# Shaping a nanobody against a FinO-like protein

Our target is a fertility inhibition FinO-like protein from Cyanobacteriota, possibly a single domain of it.

Target sequence: MPTPGKLELTIKINEFPANVQTVENGWKQFDIDIGEQIVSVTLKPKVFKKLEQAQENYPMWVAAIAGQMGEKTEKGFVLKEPNVQTFEKKPKEPKEGAAPITSAAS

Our binder is a 117-residue nanobody, which starts as: QLQLVESGGGLVQAGGSMRLSCAASGSIINDRMGWHRQAPGKQRELVAAINRKAAAYDDSVKGRFTISRDNTKNTVYLQMNSLKVEDTAVYYCARYQIRGGVARTYWGQGTQVTVSS

Folding the sequences together gives this model.
Amino acid sequence: MPTPGKLELTIKINEFPANVQTVENGWKQFDIDIGEQIVSVTLKPKVFKKLEQAQENYPMWVAAIAGQMGEKTEKGFVLKEPNVQTFEKKPKEPKEGAAPITSAAS
Amino acid sequence: QLQLVESGGGLVQAGGSMRLSCAASGSIINDRMGWHRQAPGKQRELVAAINRKAAAYDDSVKGRFTISRDNTKNTVYLQMNSLKVEDTAVYYCARYQIRGGVARTYWGQGTQVTVSS
Repeated sequence: MPTPGKLELTIKINEFPANVQTVENGWKQFDIDIGEQIVSVTLKPKVFKKLEQAQENYPMWVAAIAGQMGEKTEKGFVLKEPNVQTFEKKPKEPKEGAAPITSAAS
Repeated sequence: QLQLVESGGGLVQAGGSMRLSCAASGSIINDRMGWHRQAPGKQRELVAAINRKAAAYDDSVKGRFTISRDNTKNTVYLQMNSLKVEDTAVYYCARYQIRGGVARTYWGQGTQVTVSS
């Protein structure tokens, strides 16, 4: 008898999902291409909001979308019980409209 | 109508410099803007992005490329210095908006950058 086990995985993206669909109860569904497979992700509105906030607040970011391997599909699988954590990729501070800080004395 | 028009691409020798421009219709002050590139046979990659507060870069271009914007002209720039043959790609301007909880990305048509040795 095989020992019971649980497969967990994390998918990293650095772009906002394309072709997001709103499904029942305002949940957000989208697909992630992980190479040879497509992973279907369906997020609660509050979880999806983490991606929206990253997009609004950071010029560059990474999202870790963690969950369990779920039902097999024709092109890959469903990510079961997905959750999201976002990370800012450290920015370089812009100097819009400011004169260069160049001292005559160096 | 939300349009993005890139310009400034062309042929340049390795080690050279080039500036790309992306003119947007309408105000960009509250939008995240970005530059992506796609080399032949490769996936599109995000190269640089800027929002109201800061700019950030992919490691492959950090120190060589600078993204900036002029909100009075609704234009985003990509200054590319110390160009390498590996920087050869079609460069796309992108504008990212969230309205009413719906995120949308608008793309320009792309401008070819070719770096010769």

The site on the target includes helical residues such as Glu52 and Gln55, the adjoining loop through Tyr58, Pro59 and Met60, and nearby Phe16 and Val20. Numbering runs sequentially along each chain, without an antibody scheme.

Every structure and binding outcome here is computed rather than measured. Each trial alters the parent, meaning the best design so far, and we begin from a nanobody that cannot be reliably placed on the target.

## The Pro59 loop and its surroundings

Trial 1 is R32K+A103L, and it greatly increases predicted affinity. A defined complex appears. The binder's Lys32, in CDR1, hydrogen-bonds to the target backbone at Gln55, Tyr58 and Pro59 and rests against the proline. Leu103, in CDR3, lies against target Phe16 and Gln55. An ammonium group suits backbone carbonyls and leucine suits an aromatic surface, so either could be responsible. Both carry forward.

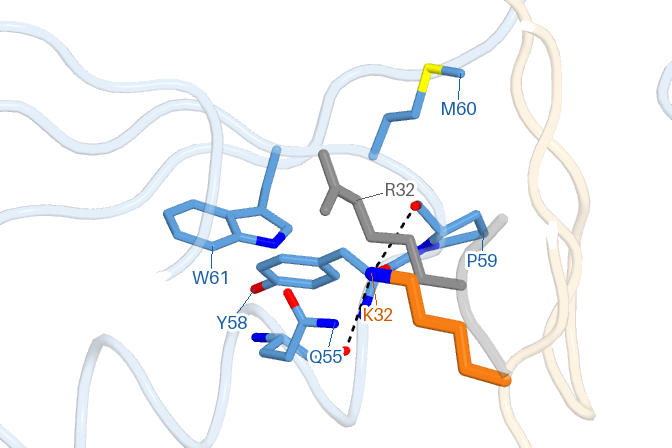
R32K near target Gln55, Tyr58 and Pro59, with the old side chain gray, the new one orange and target residues blue. Dashes in these pictures mark polar contacts in a single prediction; the text goes by what most predictions agree on, which may be fewer bonds.

If we make K32R+A54S in trial 2, the nanobody is expected to bind far less strongly. Its placement becomes uncertain again. Ala54, in CDR2, only grazes target Pro59 in the parent, so I suspect the loss of lysine, though the pair cannot prove it.

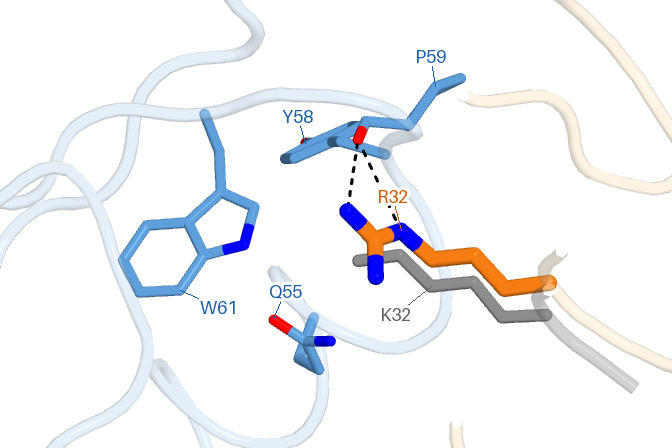
K32R beside target Gln55, Tyr58, Pro59 and Trp61.

Trial 3 assesses K32F+N51K+A55Y, whose predicted binding is far weaker than the parent's. No reliable complex remains. Phenylalanine cannot supply lysine's hydrogen bonds, and in CDR2 we replace Asn51, which bonds to the backbone of target Asn57, while adding bulk near target Pro59 and Pro91. Any of these could hurt.

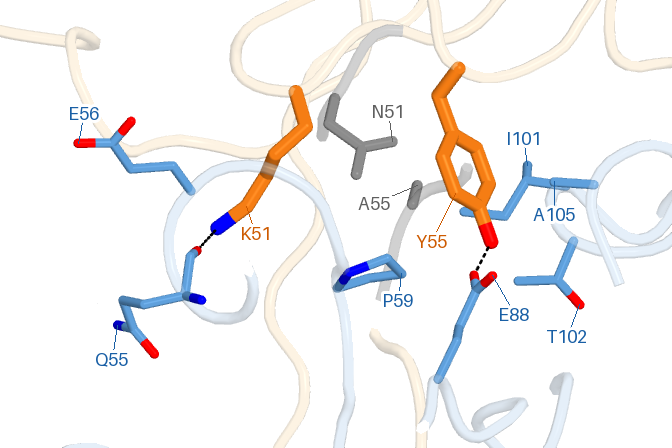
N51K+A55Y, with target residues including Gln55, Glu56 and Pro59.

## Around Glu52 and Met60

With G101A in trial 4, binding is expected to decrease. In the parent, the backbone of CDR3's Gly101 hydrogen-bonds to target Glu52. Alanine merely brushes Phe48 and Glu52, the binder shifts, and its Ile98 loses contact with Glu52. Perhaps this turn needs glycine's backbone freedom.

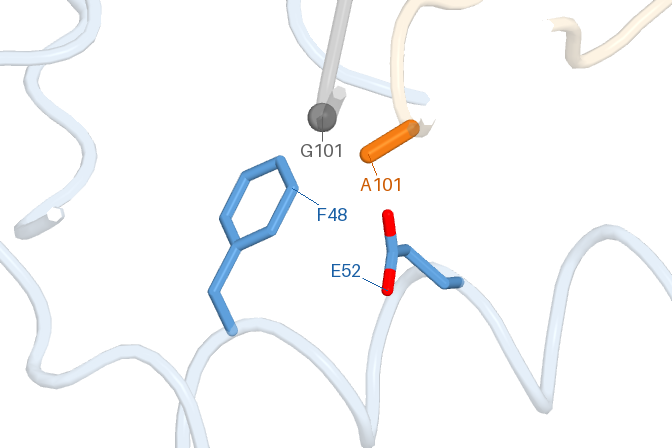
G101A beside target Phe48 and Glu52.

Trial 5, A56I+G101N, sharply lowers predicted affinity. We lose any dependable placement. The glycine is gone again, and CDR2's Ala56, which sits against target Met60, gains a branched side chain that may not fit. We cannot separate the effects.

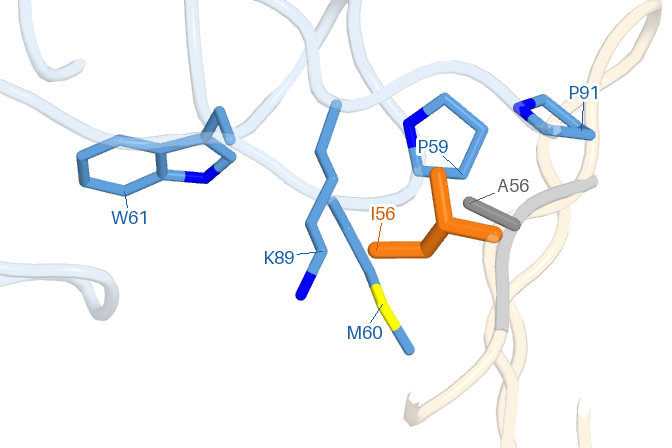
A56I laid onto the parent's pose, near target Pro59, Met60 and Trp61.

If we make K32W alone, in trial 6, the nanobody is predicted to bind much more weakly. It no longer settles on the target, and this time position 32 is isolated. A bulky indole presumably cannot reproduce lysine's hydrogen bonds to the target loop.

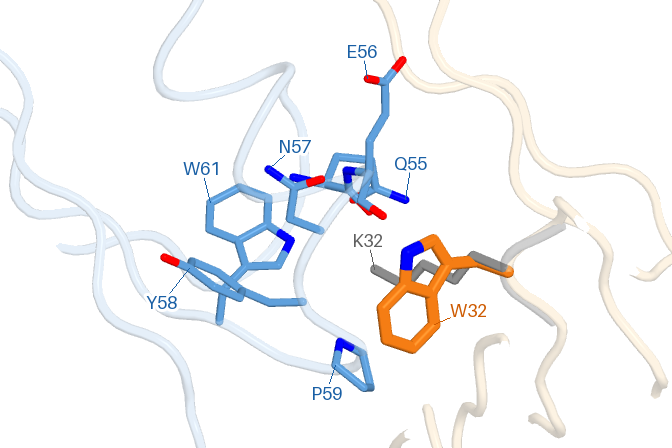
K32W laid onto the parent's pose, near target Gln55, Tyr58 and Pro59.

Trial 7 examines A49S+G100D, and its computed binding is on par with the parent's. The binder shifts, and Ser49 in CDR2 keeps alanine's contact with target Pro59, bonds to its backbone and reaches Met60. In CDR3, Asp100 only skims target Lys28, as glycine does. An added hydrogen bond may just repay the cost of shedding water. We keep the parent.

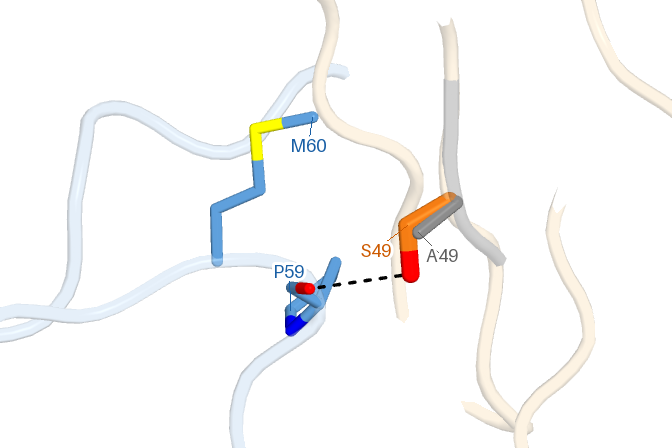
A49S near target Pro59 and Met60, with the parent laid onto the new pose.

## CDR3 and the Phe16 surface

With I29A+I98L+V102I in trial 8, binding is expected to increase. The pose adjusts, and Ile102 packs against target Val20, where valine only brushes Val20 and Phe16. Leu98 keeps isoleucine's target partners, Phe16, Glu52, Gln55 and Glu56, while CDR1's position 29 makes no lasting contact either way. Better hydrophobic fit is plausible, but no substitution is isolated. All three enter the parent.

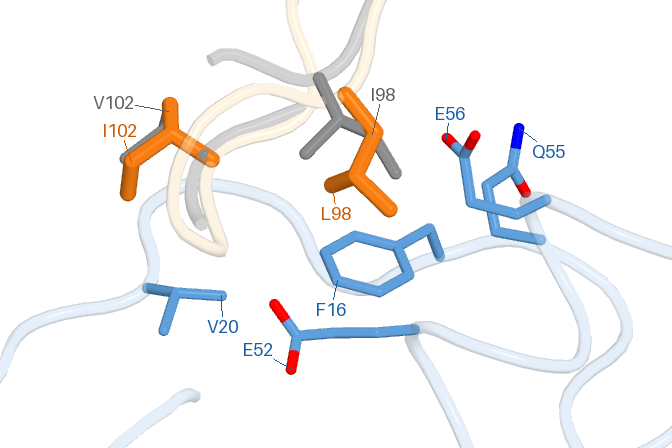
I98L+V102I near target Phe16, Val20 and Glu52, with the previous parent laid onto the new pose.

Trial 9, L98V, greatly reduces predicted affinity. Valine retains target Gln55 but loses Phe16, Glu52 and Glu56. Since both leucine and isoleucine span that surface, the likely problem is reach: valine is hydrophobic but a carbon short.

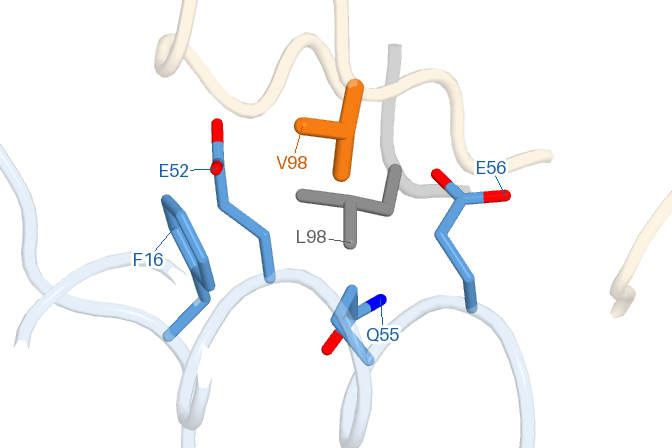
L98V with target Phe16, Glu52, Gln55 and Glu56.

If we introduce Y96H+G101Q in trial 10, the nanobody is expected to bind far less tightly. CDR3's position 96 only grazes target Gln55 with either ring. Gln101 hydrogen-bonds to target Lys28 and leans on Glu52, but glycine's backbone bond disappears, as does Ile102's packing against target Val20. This fits a preference for glycine, although His96 may contribute.

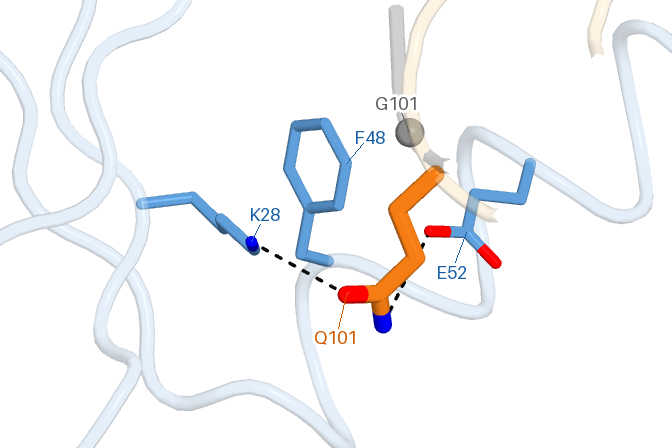
G101Q with target Lys28, Phe48 and Glu52.

## CDR1 and the edge of the interface

Trial 11 brings us D31Y+T105I, whose predicted binding is stronger than the parent's. Neither position 31 in CDR1 nor 105 in CDR3 holds a steady target contact, before or after. The binder shifts and its Lys32 gains packing against target Gln55, so the effect may be indirect; the contacts do not really explain it. Both substitutions carry forward.

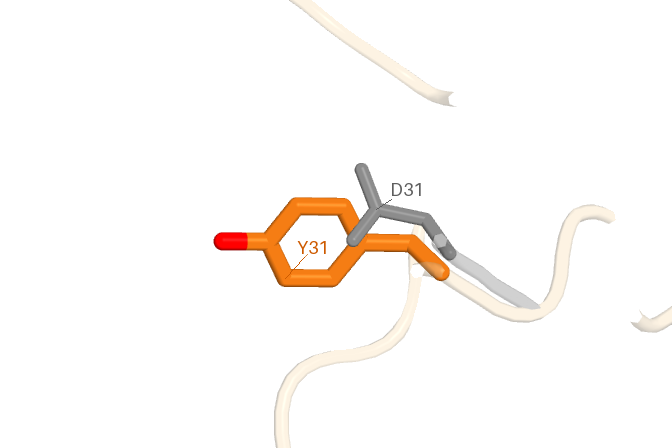
D31Y, with the previous parent laid onto the new pose and no target residue close enough to draw.

With Y31D+K32R in trial 12, binding is expected to fall steeply. Arg32 still bonds to the target backbone at Tyr58 and Pro59, but loses the Gln55 bond and lysine's packing. The pose moves, breaking a salt bridge between binder Asp59 and target Lys89. Arginine's broad tip may fit less well, yet we also undo part of trial 11, so Asp31 could matter even without touching the target.

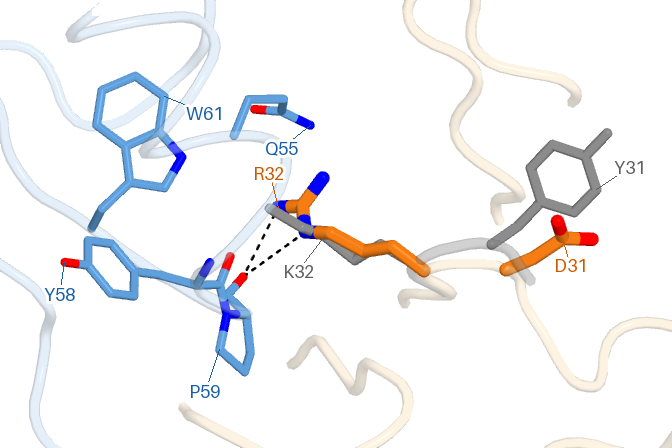
Y31D+K32R with target Gln55, Tyr58, Pro59 and Trp61.

## CDR2 and the nonpolar contacts

Trial 13, A54L+L103A, causes a large drop in predicted affinity. Ala103 keeps target Phe16 but loses Gln55, while position 54 trades light touches on target Pro59 and Ile101 for packing against Pro91. In the shifted complex, binder Arg44 forms a salt bridge with target Glu15, and binder Ala55 a backbone hydrogen bond with target Lys92, but binder Asn51 loses its bond to Asn57. The gains apparently fail to cover the losses.

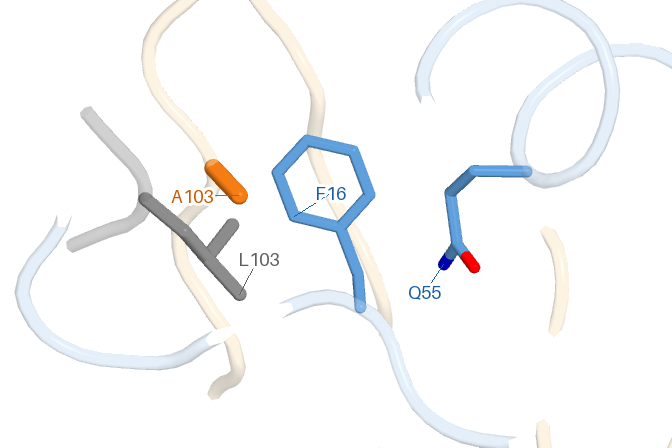
L103A beside target Phe16 and Gln55.

If we make N30K+A54G in trial 14, the nanobody is predicted to bind about as strongly as before. The pose shifts, but CDR1's position 30 still has no steady partner, and Gly54 still grazes target Pro59, though no longer Ile101. Neither original side chain seems essential, and the parent stays.

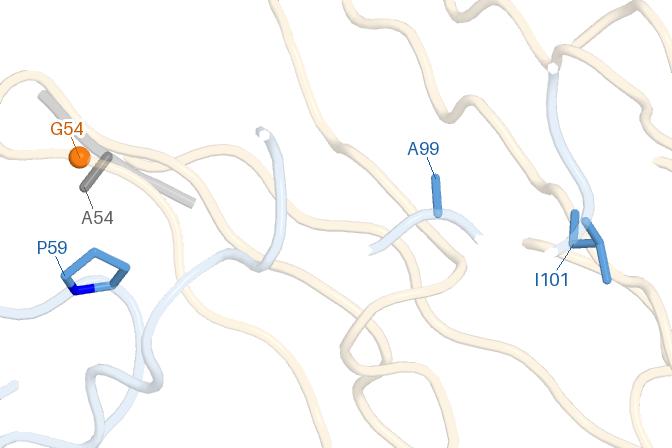
A54G with target Pro59, Ala99 and Ile101.

Trial 15 assesses N51V, and its modelled binding is stronger than the parent's. Valine gives up the hydrogen bond to target Asn57, packing against that residue as well as Pro59. As the binder shifts, its Ala54 also settles onto Pro59. Its Lys32 loses the Gln55 packing and the Pro59 hydrogen bond, and its Asp59 loses the salt bridge. Nonpolar fit around the proline seems to outweigh those costs, and we keep the valine.

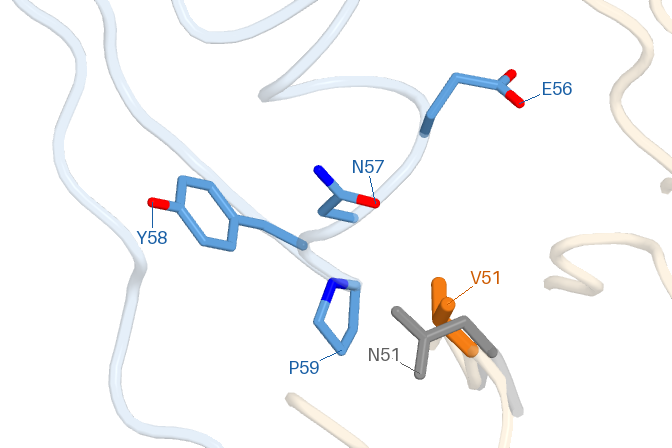
N51V near target Asn57, Tyr58 and Pro59, with the previous parent laid onto the new pose.

With I50F in trial 16, binding is expected to drop far below the parent's. The nanobody can no longer be placed with confidence. Its Ile50 hardly meets target Pro59, so direct contacts explain little; the larger ring may disturb CDR2 itself.

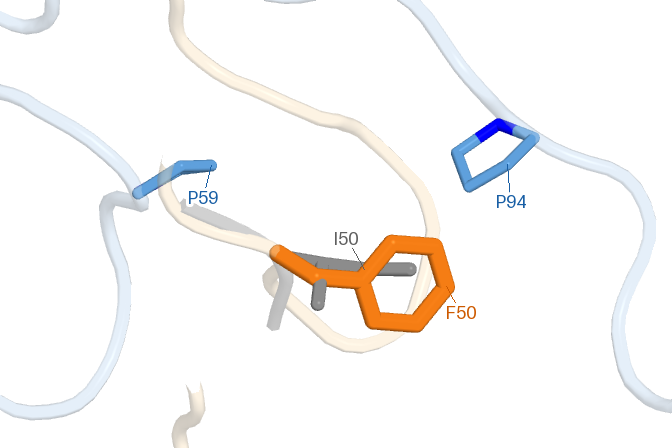
I50F laid onto the parent's pose, with target Pro59 and Pro94.

## The whole interface

Our best design comes from trial 15 and carries I29A+D31Y+R32K+N51V+I98L+V102I+A103L+T105I. Its interface is confidently modelled, and its predicted binding is far stronger than at the start.

Final sequence: QLQLVESGGGLVQAGGSMRLSCAASGSIANYKMGWHRQAPGKQRELVAAIVRKAAAYDDSVKGRFTISRDNTKNTVYLQMNSLKVEDTAVYYCARYQLRGGILRIYWGQGTQVTVSS

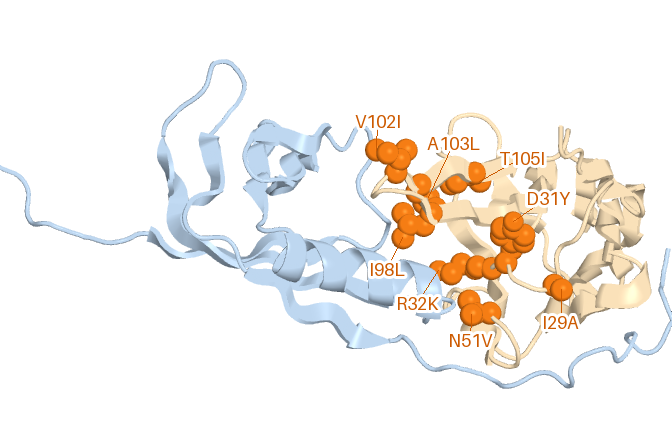
The final complex, with the target pale blue, the binder pale orange and side chains that differ from the start as orange spheres.

So what does this target want? At its Pro59 loop, the predictions favor lysine at binder position 32, bonding to the backbone of Gln55 and Tyr58. Around target Pro59 and Met60 they favor aliphatic side chains: Ala49, Val51, Ala54 and Ala56, with framework Leu46. Serine at 49 and glycine at 54 appear tolerated.

In CDR3, they favor Leu98 and Leu103 against target Phe16 and Gln55, Ile102 against Val20, and Gly101 offering its backbone to Glu52.

The predictions argue against replacing the binder's Lys32 or Gly101, shortening Leu98 or putting phenylalanine at 50. Trimming Leu103 and enlarging the CDR2 alanines at 54 to 56 also look risky, though we see those substitutions only in combination.